The target is a disease resistance R13L4/SHOC-2-like LRR domain-containing protein from Sesamum.

Target sequence: MGLQGTIAREIGNLSFLAYLDLSNNSFTGLIPNEIGNLIRLHTLKMYYNKLSGHIPNNIGFLRKLERLSLTGNQLSGTLPLDICQHLPALEYLSLSFNELSGNIPTSISMCAKLKVLSLSYNSFSGCIPMAIGNLTQLQTSI

Starting minibinder sequence: MAKAKPRTVELDGKTYRIPVLDDETVRALAAGEYVLGPDDIIVETDDEELIRELIEENGFPLLVE

Folding the sequences together gives this model.
């Protein structure tokens, strides 16, 4: 069953946090913008909850963030076009199993320290699906 | 052109195969010459903690044998 309820905006008052893991619970509601006040955070995990709304733009204030996992929620909206420019230390990004939409930002290639990336099972659009690229025989025969 | 190479990973005596982008494609992505697709997976580490977490979050099938 896990923990329930919403994530209070007062979480941003815990400025000393370097590690926050609320994963595998039943939290609902929005990720509060005040998460961006946790400027010492290197790991943020909230995977497998019932969080909704958009990924707050203030997550870009987390200059030390190395791991971000929001997999398995009901998050919607788009990825920030400049996510890698704001998160220079990012090594792990998993946003799978959500309702994210729009294009995957081409700037994702600027995440120089990125070691793990998974964005599967979302509603991303606006690109020729690269799954067609796995069928290279079709593309080659043209 | 093949862009994904299954990566075999052994964790706790179990074997997984993860369909990750090959090294050539990852380098092209870093150079801005490749557009990342929604099903593409990148794993550029041997850190077992990171790989275990990815497997648990994504539910990749176990390859036993």
């Amino acid at each position: 069953m896990g923990l329930q309820g919403t994530i209070a905006r007062e979480i941003g008052n815990l400025s000393f946090l370097a590690y926050l893991d609320l994963s595998n619970n039943s939290f609902t509601g929005l990720i509060p913008n005040e998460i961006g006040n946790l400027i010492r955070l290197h790991t943020l995990k909230m995977y497998y909850n019932k969080l909704s709304g958009h990924i707050p733009n203030n997550i870009g204030f987390l200059r030390k963030l190395e791991r971000l996992s929001l997999t398995g929620n009901q998050l919607s909206g788009t990825l920030p076009l400049d996510i890698c420019q704001h998160l220079p230390a990012l090594e792990y990004l998993s946003l799978s199993f959500n309702e994210l939409s729009g294009n995957i930002p081409t700037s994702i290639s600027m995440c120089a320290k990125l070691k793990v990336l998974s964005l599967s099972y979302n509603s991303f659009s606006g690109c020729i699906p690269m799954a067609i690229g796995n069928l290279t025989q079709l593309q080659t025969s043209i | 052109m093949a862009k994904a190479k299954p990566r075999t990973v052994e964790l706790d005596g179990k074997t997984y195969r993860i369909p990750v982008l090959d090294d050539e494609t990852v380098r092209a992505l870093a150079a801005g010459e490749y557009v990342l697709g929604p099903d593409d997976i990148i794993v550029e580490t041997d850190d077992e903690e990171l790989i275990r977490e990815l497997i648990e979050e994504n539910g990749f099938p176990l390859l036993v044998e």

All structures and binding effects described here come from computed models of the complex, and none has been measured.

The first design makes the replacement A30H in the binder's first helix and is expected to enhance affinity. The alanine has no lasting contact with the target, while the longer histidine just reaches the target's G133. So light a touch does not explain the gain well. The design becomes the template, the best sequence so far, on which the next replacement is made.

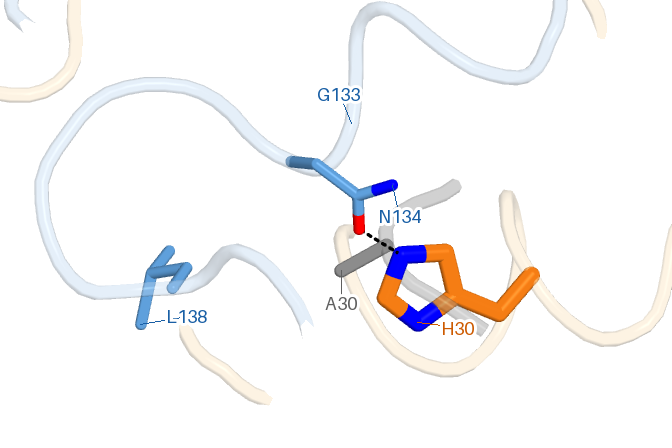
A30H near target G133, N134 and L138, with the old binder laid onto the new pose; the old side chain is gray, the new one orange and the target's residues blue. Here and below, any dashes link polar atoms that lie close in one sampled model; the description keeps to bonds found in a majority of the models.

V26L in the first helix and N58E in the second, made together, are expected to enhance affinity. Neither valine nor leucine at 26 keeps in touch with the target. N58 hydrogen bonds to the target's S94, S96 and S118, and glutamate retains the bonds to S96 and S118. No new contact accounts for the improvement, and it cannot be assigned to either replacement alone. Both enter the template.

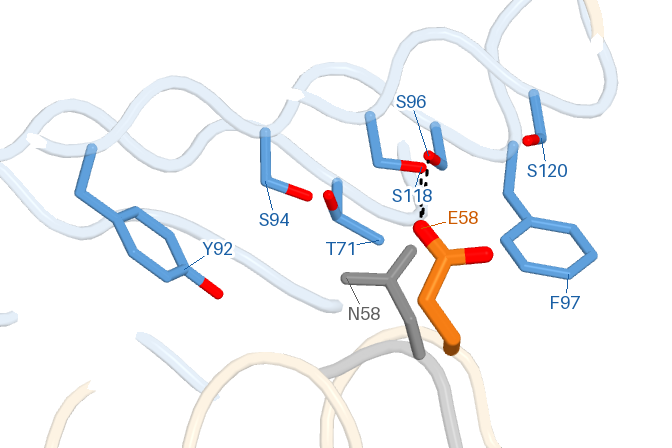
N58E with target T71, Y92, S94, S96, F97, S118 and S120.

With H30Q, affinity is expected to fall sharply. In the current template H30 grazes the target's S109; glutamine lies against target Q137 instead, and the binder's E57 loses its hydrogen bond to target T71. The different contact may draw the binder into a less favorable seating, though that is only an inference. H30 stays.

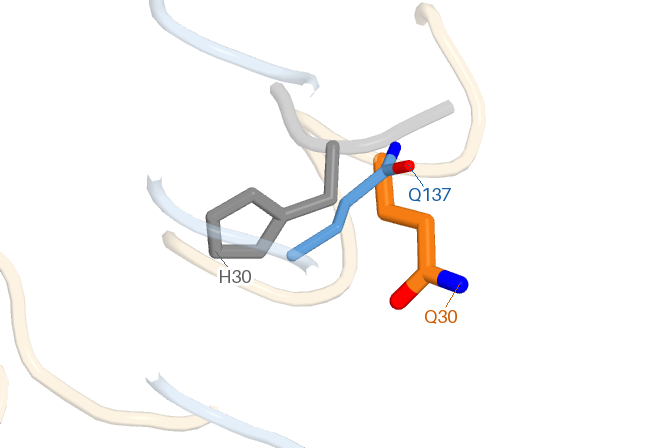
H30Q beside target Q137, with the old binder laid onto the new pose.

E53K, in the second helix, is expected to reduce affinity greatly, and the complex can no longer be modelled with confidence. The template's E53 rests against the target's K45 and Y92 and forms salt bridges with K45 and R67. Lysine would bring a long, positive side chain to a patch that is already positive, so repulsion is a likely cause. The replacement is dropped.

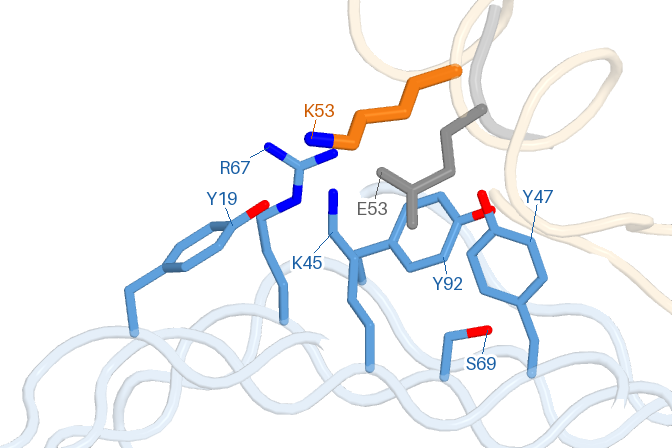
E53K laid onto the earlier design's pose, among target Y19, K45, Y47, R67, S69 and Y92.

At the same position, E53D is expected to leave affinity about unchanged. Aspartate is one carbon shorter but still forms salt bridges with the target's K45 and R67, and it lies against target Y92 with a backbone hydrogen bond to that residue. The binder's L50 also picks up contacts with target K115 and V116. Either acid appears to suit the patch, and the template keeps E53.

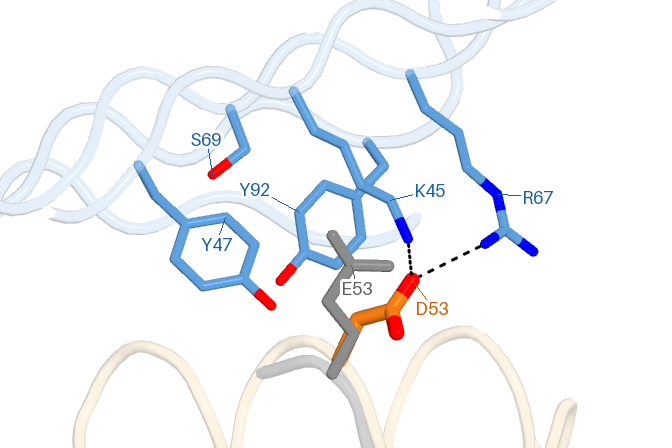
E53D among target K45, Y47, R67, S69 and Y92.

The replacement L29F, in the first helix, is expected to enhance affinity. Leucine touches the target's S109, whereas phenylalanine covers both S109 and I108 in a short target helix. Elsewhere, binder L36 gains contact with target I104 and L117, and binder P61 with target F97, while binder I41 loses its contact with target S118. The larger ring probably helps by burying more nonpolar surface. F29 joins the template.

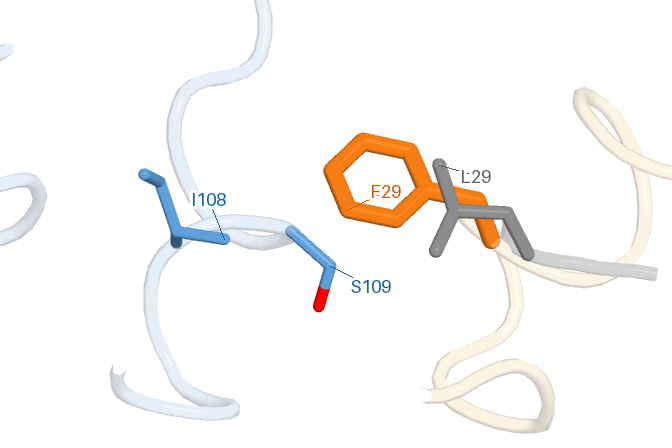
L29F with target I108 and S109.

A large loss of affinity is expected from E53H, for which the modelling finds no reliable binding arrangement. The glutamate's salt bridges to the target's K45 and R67 are not available to histidine. Its ring is bulky and neutral or positive, so it may fit poorly between those basic residues and target Y92. The template is unchanged.

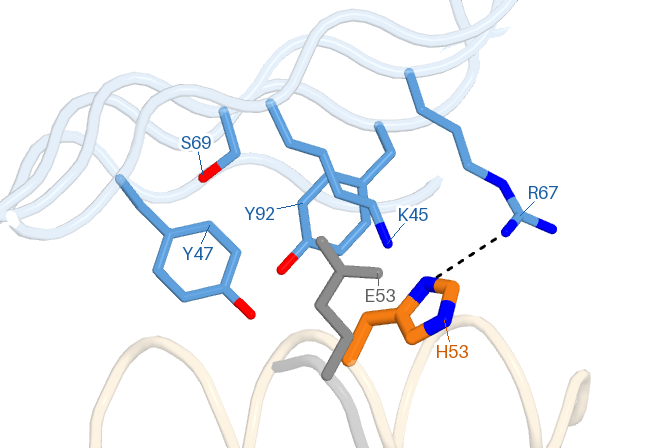
E53H among target K45, Y47, R67, S69 and Y92.

I41G, in the loop between the binder's helices, is expected to reduce affinity substantially. Isoleucine only brushes the target's L117, S118 and S120, and glycine keeps just a faint contact with L117. The lost contacts seem too slight to explain the drop. Glycine may instead loosen the backbone next to binder I42, which pairs with a target strand. I41 is retained.

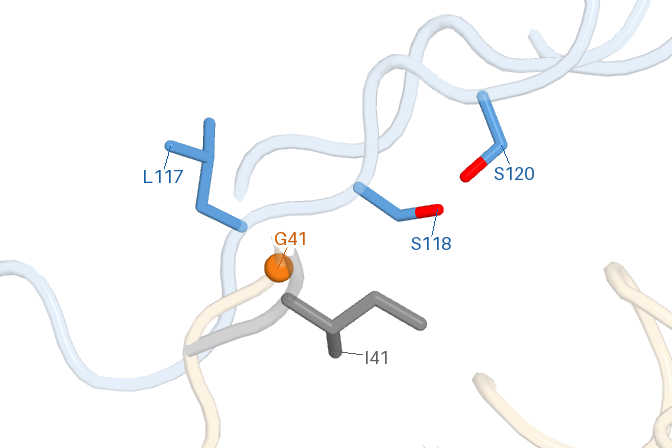
I41G with target L117, S118 and S120.

One residue along the loop, I42E is expected to reduce affinity severely, leaving the binder's placement uncertain. I42 makes a backbone-to-backbone hydrogen bond with the target's L117 and also presses against that leucine. Glutamate could in principle make the same backbone bond, so the likelier problem is a charge placed against a nonpolar side chain. The template keeps its isoleucine.

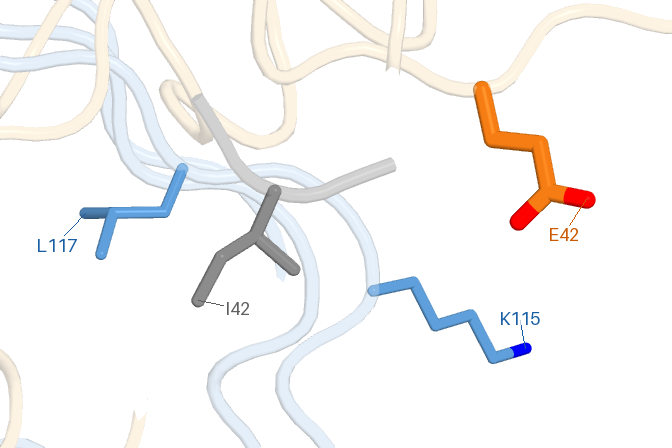
I42E laid onto the earlier design's pose, beside target K115 and L117.

Affinity is expected to rise with L54F, in the second helix. Like leucine, phenylalanine sits against the target's Y92 and V116 and makes a backbone hydrogen bond to Y92. Around it, binder P38 gains contact with target I104, binder E49 settles against target R67, and binder E58 adds a hydrogen bond to target S94, while binder P61 leaves target F97 and Y121. With its own partners unchanged, the ring may simply fill the space better. F54 is carried forward.

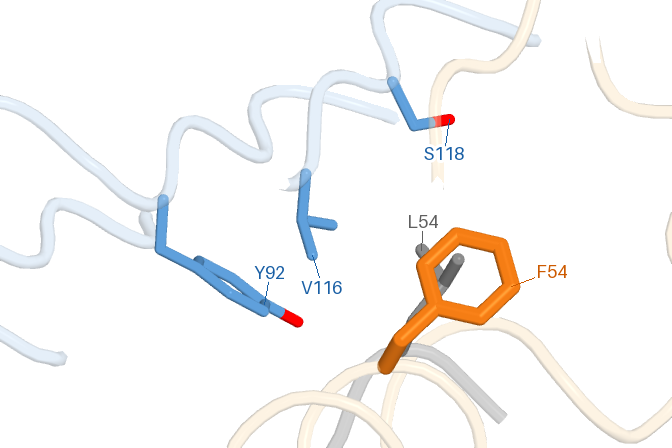
L54F with target Y92, V116 and S118.

V35K, in the loop between the helices, is expected to make little difference to affinity. Valine only skims the target's T106 and C127, and lysine makes no consistent contact. The binder's F60 also loses touch with target F97. Position 35 seems peripheral enough for a charged side chain to stay in solvent, and the template keeps V35.

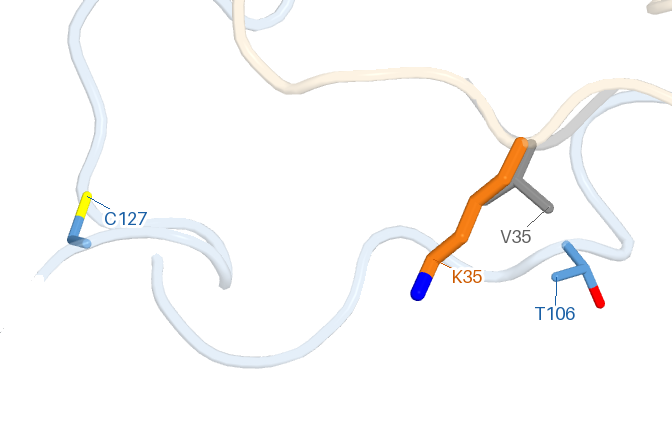
V35K near target T106 and C127.

In the same loop, P38L is expected to reduce affinity considerably. Proline lies against the target's I104, but leucine meets target F124 instead. Binder F54 gains contact with target S118, while the binder's E49, L50 and E58 lose their packing against target R67, Y92 and S96, respectively. Proline restricts the backbone, and removing it may alter the loop enough to disturb the second helix's seating. P38 remains.

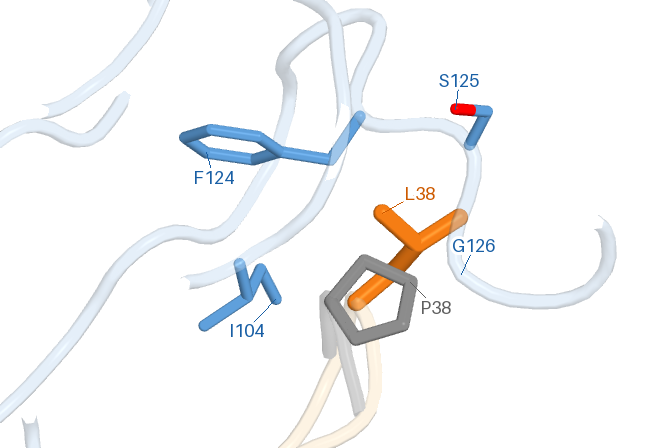
P38L with target I104, F124, S125 and G126.

The next design combines L36N in that loop with P61E at the end of the second helix, and it is expected to reduce affinity greatly. L36 nestles against the target's I104 and L117, whereas polar asparagine only grazes these and I108. P61 lightly touches target F97 and Y121, and glutamate stays clear of the target. Binder P38 also loses target I104, and binder E49 loses its salt bridge to target R67. Weaker nonpolar packing at 36 is a plausible cause, but the two replacements are not separated. Neither is kept.

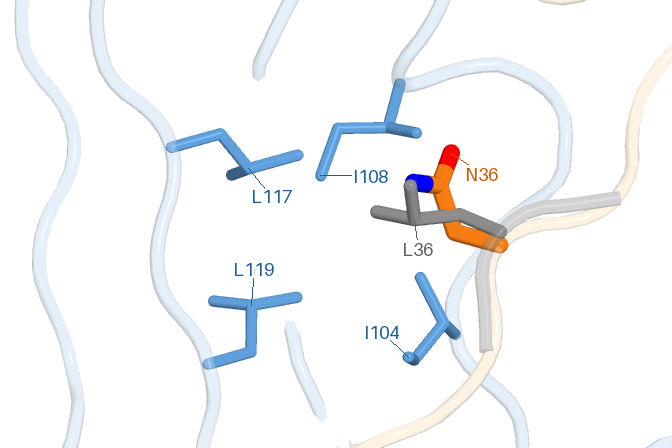
L36N with target I104, I108, L117 and L119.

For P38W, the expectation is a steep reduction in affinity. Despite its size, tryptophan makes only a glancing contact with the target's S120, in place of proline's contact with target I104. Binder E57 loses its hydrogen bond to target S94, and binder E49 and E58 lose packing against target R67 and S96. As with leucine, a larger nonpolar side chain seems no substitute for proline's compact, rigid ring, which stays in the template.

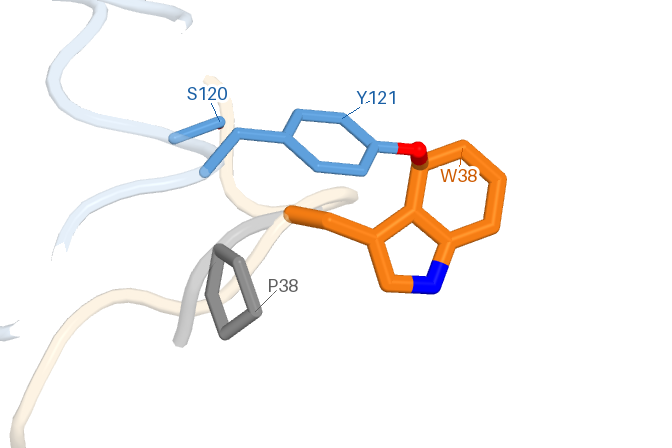
P38W near target S120 and Y121, with the old binder laid onto the new pose.

L50Y, in the second helix, is expected to have a roughly neutral effect on affinity. Leucine lies against the target's R67, Y92 and K115. Tyrosine keeps R67 and Y92, exchanges K115 for V116 and E91, and hydrogen bonds to E91. That bond may do little more than replace the ones both groups would make with water. The template keeps L50.

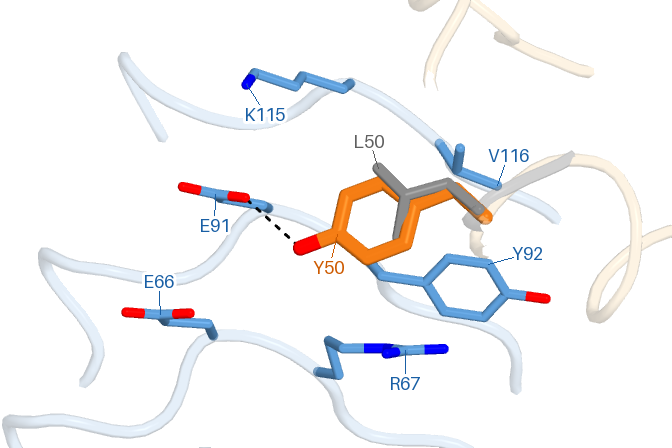
L50Y among target E66, R67, E91, Y92, K115 and V116.

No appreciable change in affinity is expected from G32Q, just past the first helix. Glycine brushes the target's S109, and glutamine brushes both S109 and M110. There appears to be room for a side chain here, but glutamine finds no firm partner, and G32 stays.

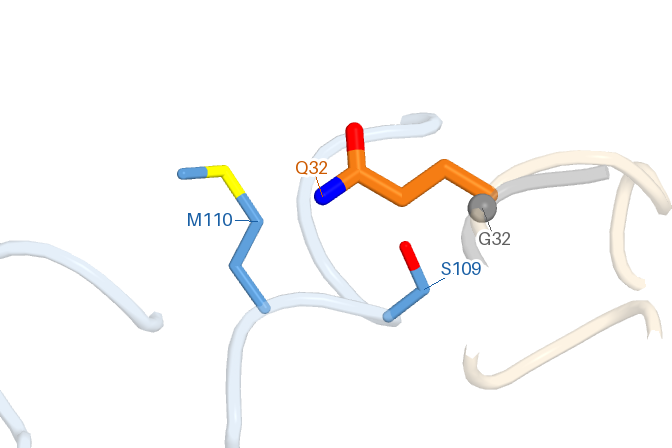
G32Q near target S109 and M110.

Together, E53S and E58N in the second helix are expected to enhance affinity. E53 in this template has a salt bridge to the target's K45 and lies against K45 and Y92. Serine gives up K45, hydrogen bonds to target R67, and stays against Y92 with a backbone hydrogen bond to it. At 58, the restored asparagine keeps the bonds to target S94 and S96 but not the one to S118, which binder F54 now touches as it loses its packing against Y92. Neither replacement can be credited alone, but the pair shows that an acid is dispensable at 53 in this setting. Both enter the template.

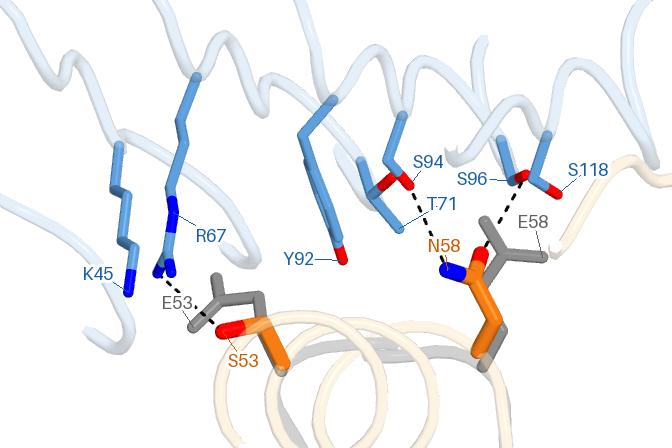
E58N and E53S with target K45, R67, T71, Y92, S94, S96 and S118.

D40Y, in the loop between the helices, is expected to reduce affinity markedly. Aspartate only just reaches the target's L117. Tyrosine lies against target I104 and L119 and forms a backbone-to-backbone hydrogen bond with L119, but the binder shifts on the target. Binder L36 loses target I104 and L117, and binder P38 loses target G126. The ring seems to compete with L36 for the same nonpolar patch, displacing more than it adds. D40 is retained.

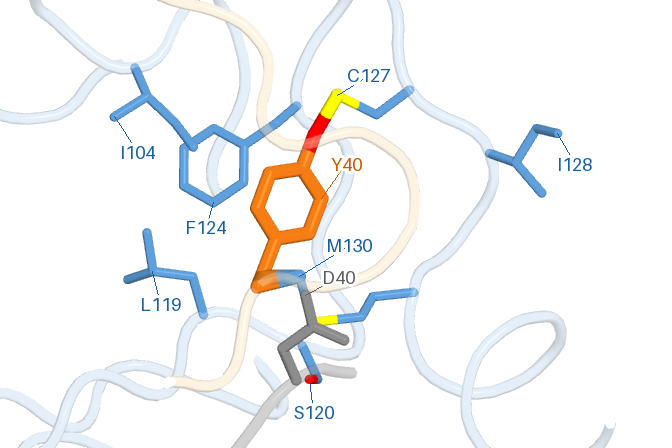
D40Y with target I104, L119, S120, F124, C127, I128 and M130.

A large drop in affinity is expected with E56Q, in the second helix. Glutamate lightly touches the target's Y47 and Y48, and glutamine only Y48. Elsewhere, binder E57 loses its hydrogen bond to target S94, and binder L36 and P38 lose target L117 and G126. The local contacts do not explain so large an effect, and the template keeps E56.

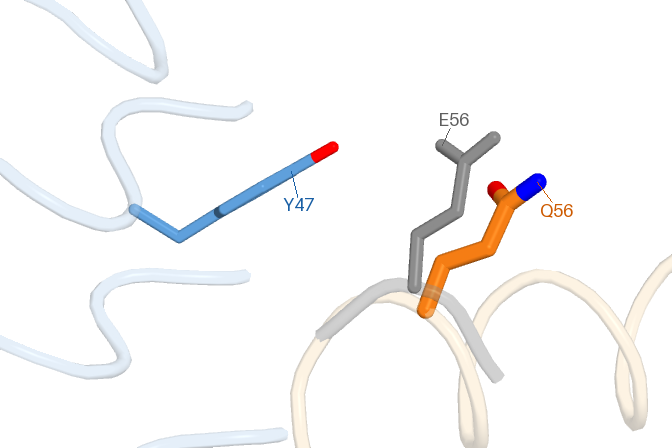
E56Q beside target Y47.

The best design overall is the one formed by E53S and E58N. It differs from the starting binder by V26L, L29F, A30H, E53S and L54F, with position 58 back to asparagine. Its interface is modelled with confidence, and its affinity is expected to be much higher than the starting binder's.

Final sequence: MAKAKPRTVELDGKTYRIPVLDDETLRAFHAGEYVLGPDDIIVETDDEELIRSFIEENGFPLLVE

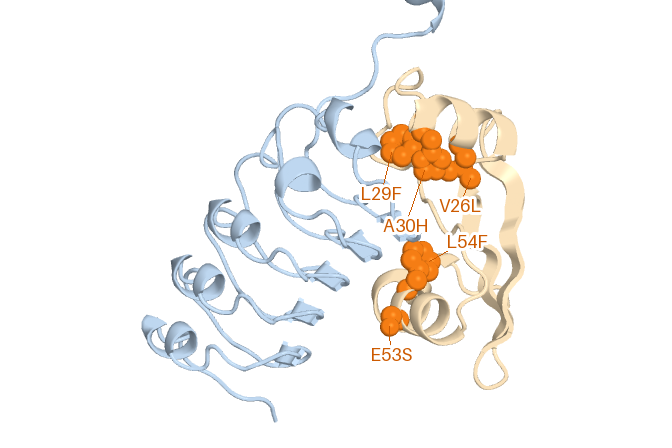
The whole final complex, with the target pale blue, the binder pale orange and the side chains that differ from the start as orange spheres.

The predictions favor a binder that meets this target with both nonpolar packing and hydrogen bonds. Phenylalanine is preferred to leucine at binder position 29, against target I108 and S109, and at 54, against target V116 and S118. Between the helices, the models favor leucine at 36 on the target's I104, I108 and L117, proline at 38, and isoleucine at 41 and 42. The backbones of binder I42 and E44 pair with target L117 and K115.

Along the second helix, the favored arrangement has binder E49 in a salt bridge with target R67, and leucine or tyrosine at 50 over target R67 and Y92. Binder E57 hydrogen bonds to target S69, Y92 and S94, and asparagine or glutamate at 58 bonds to the target's serines around S96. Position 53 suits an acid or, alongside N58, a serine. H30 and E56 are worth keeping although their contacts are light, while positions 32 and 35 tolerate the polar residues tried.

The predictions disfavor lysine or histidine at binder position 53, a charge at 42, glycine at 41 and glutamine at 30 or 56. They also disfavor L36N combined with P61E, and bulky replacements at 38 or 40, whose new contacts come at the expense of existing ones.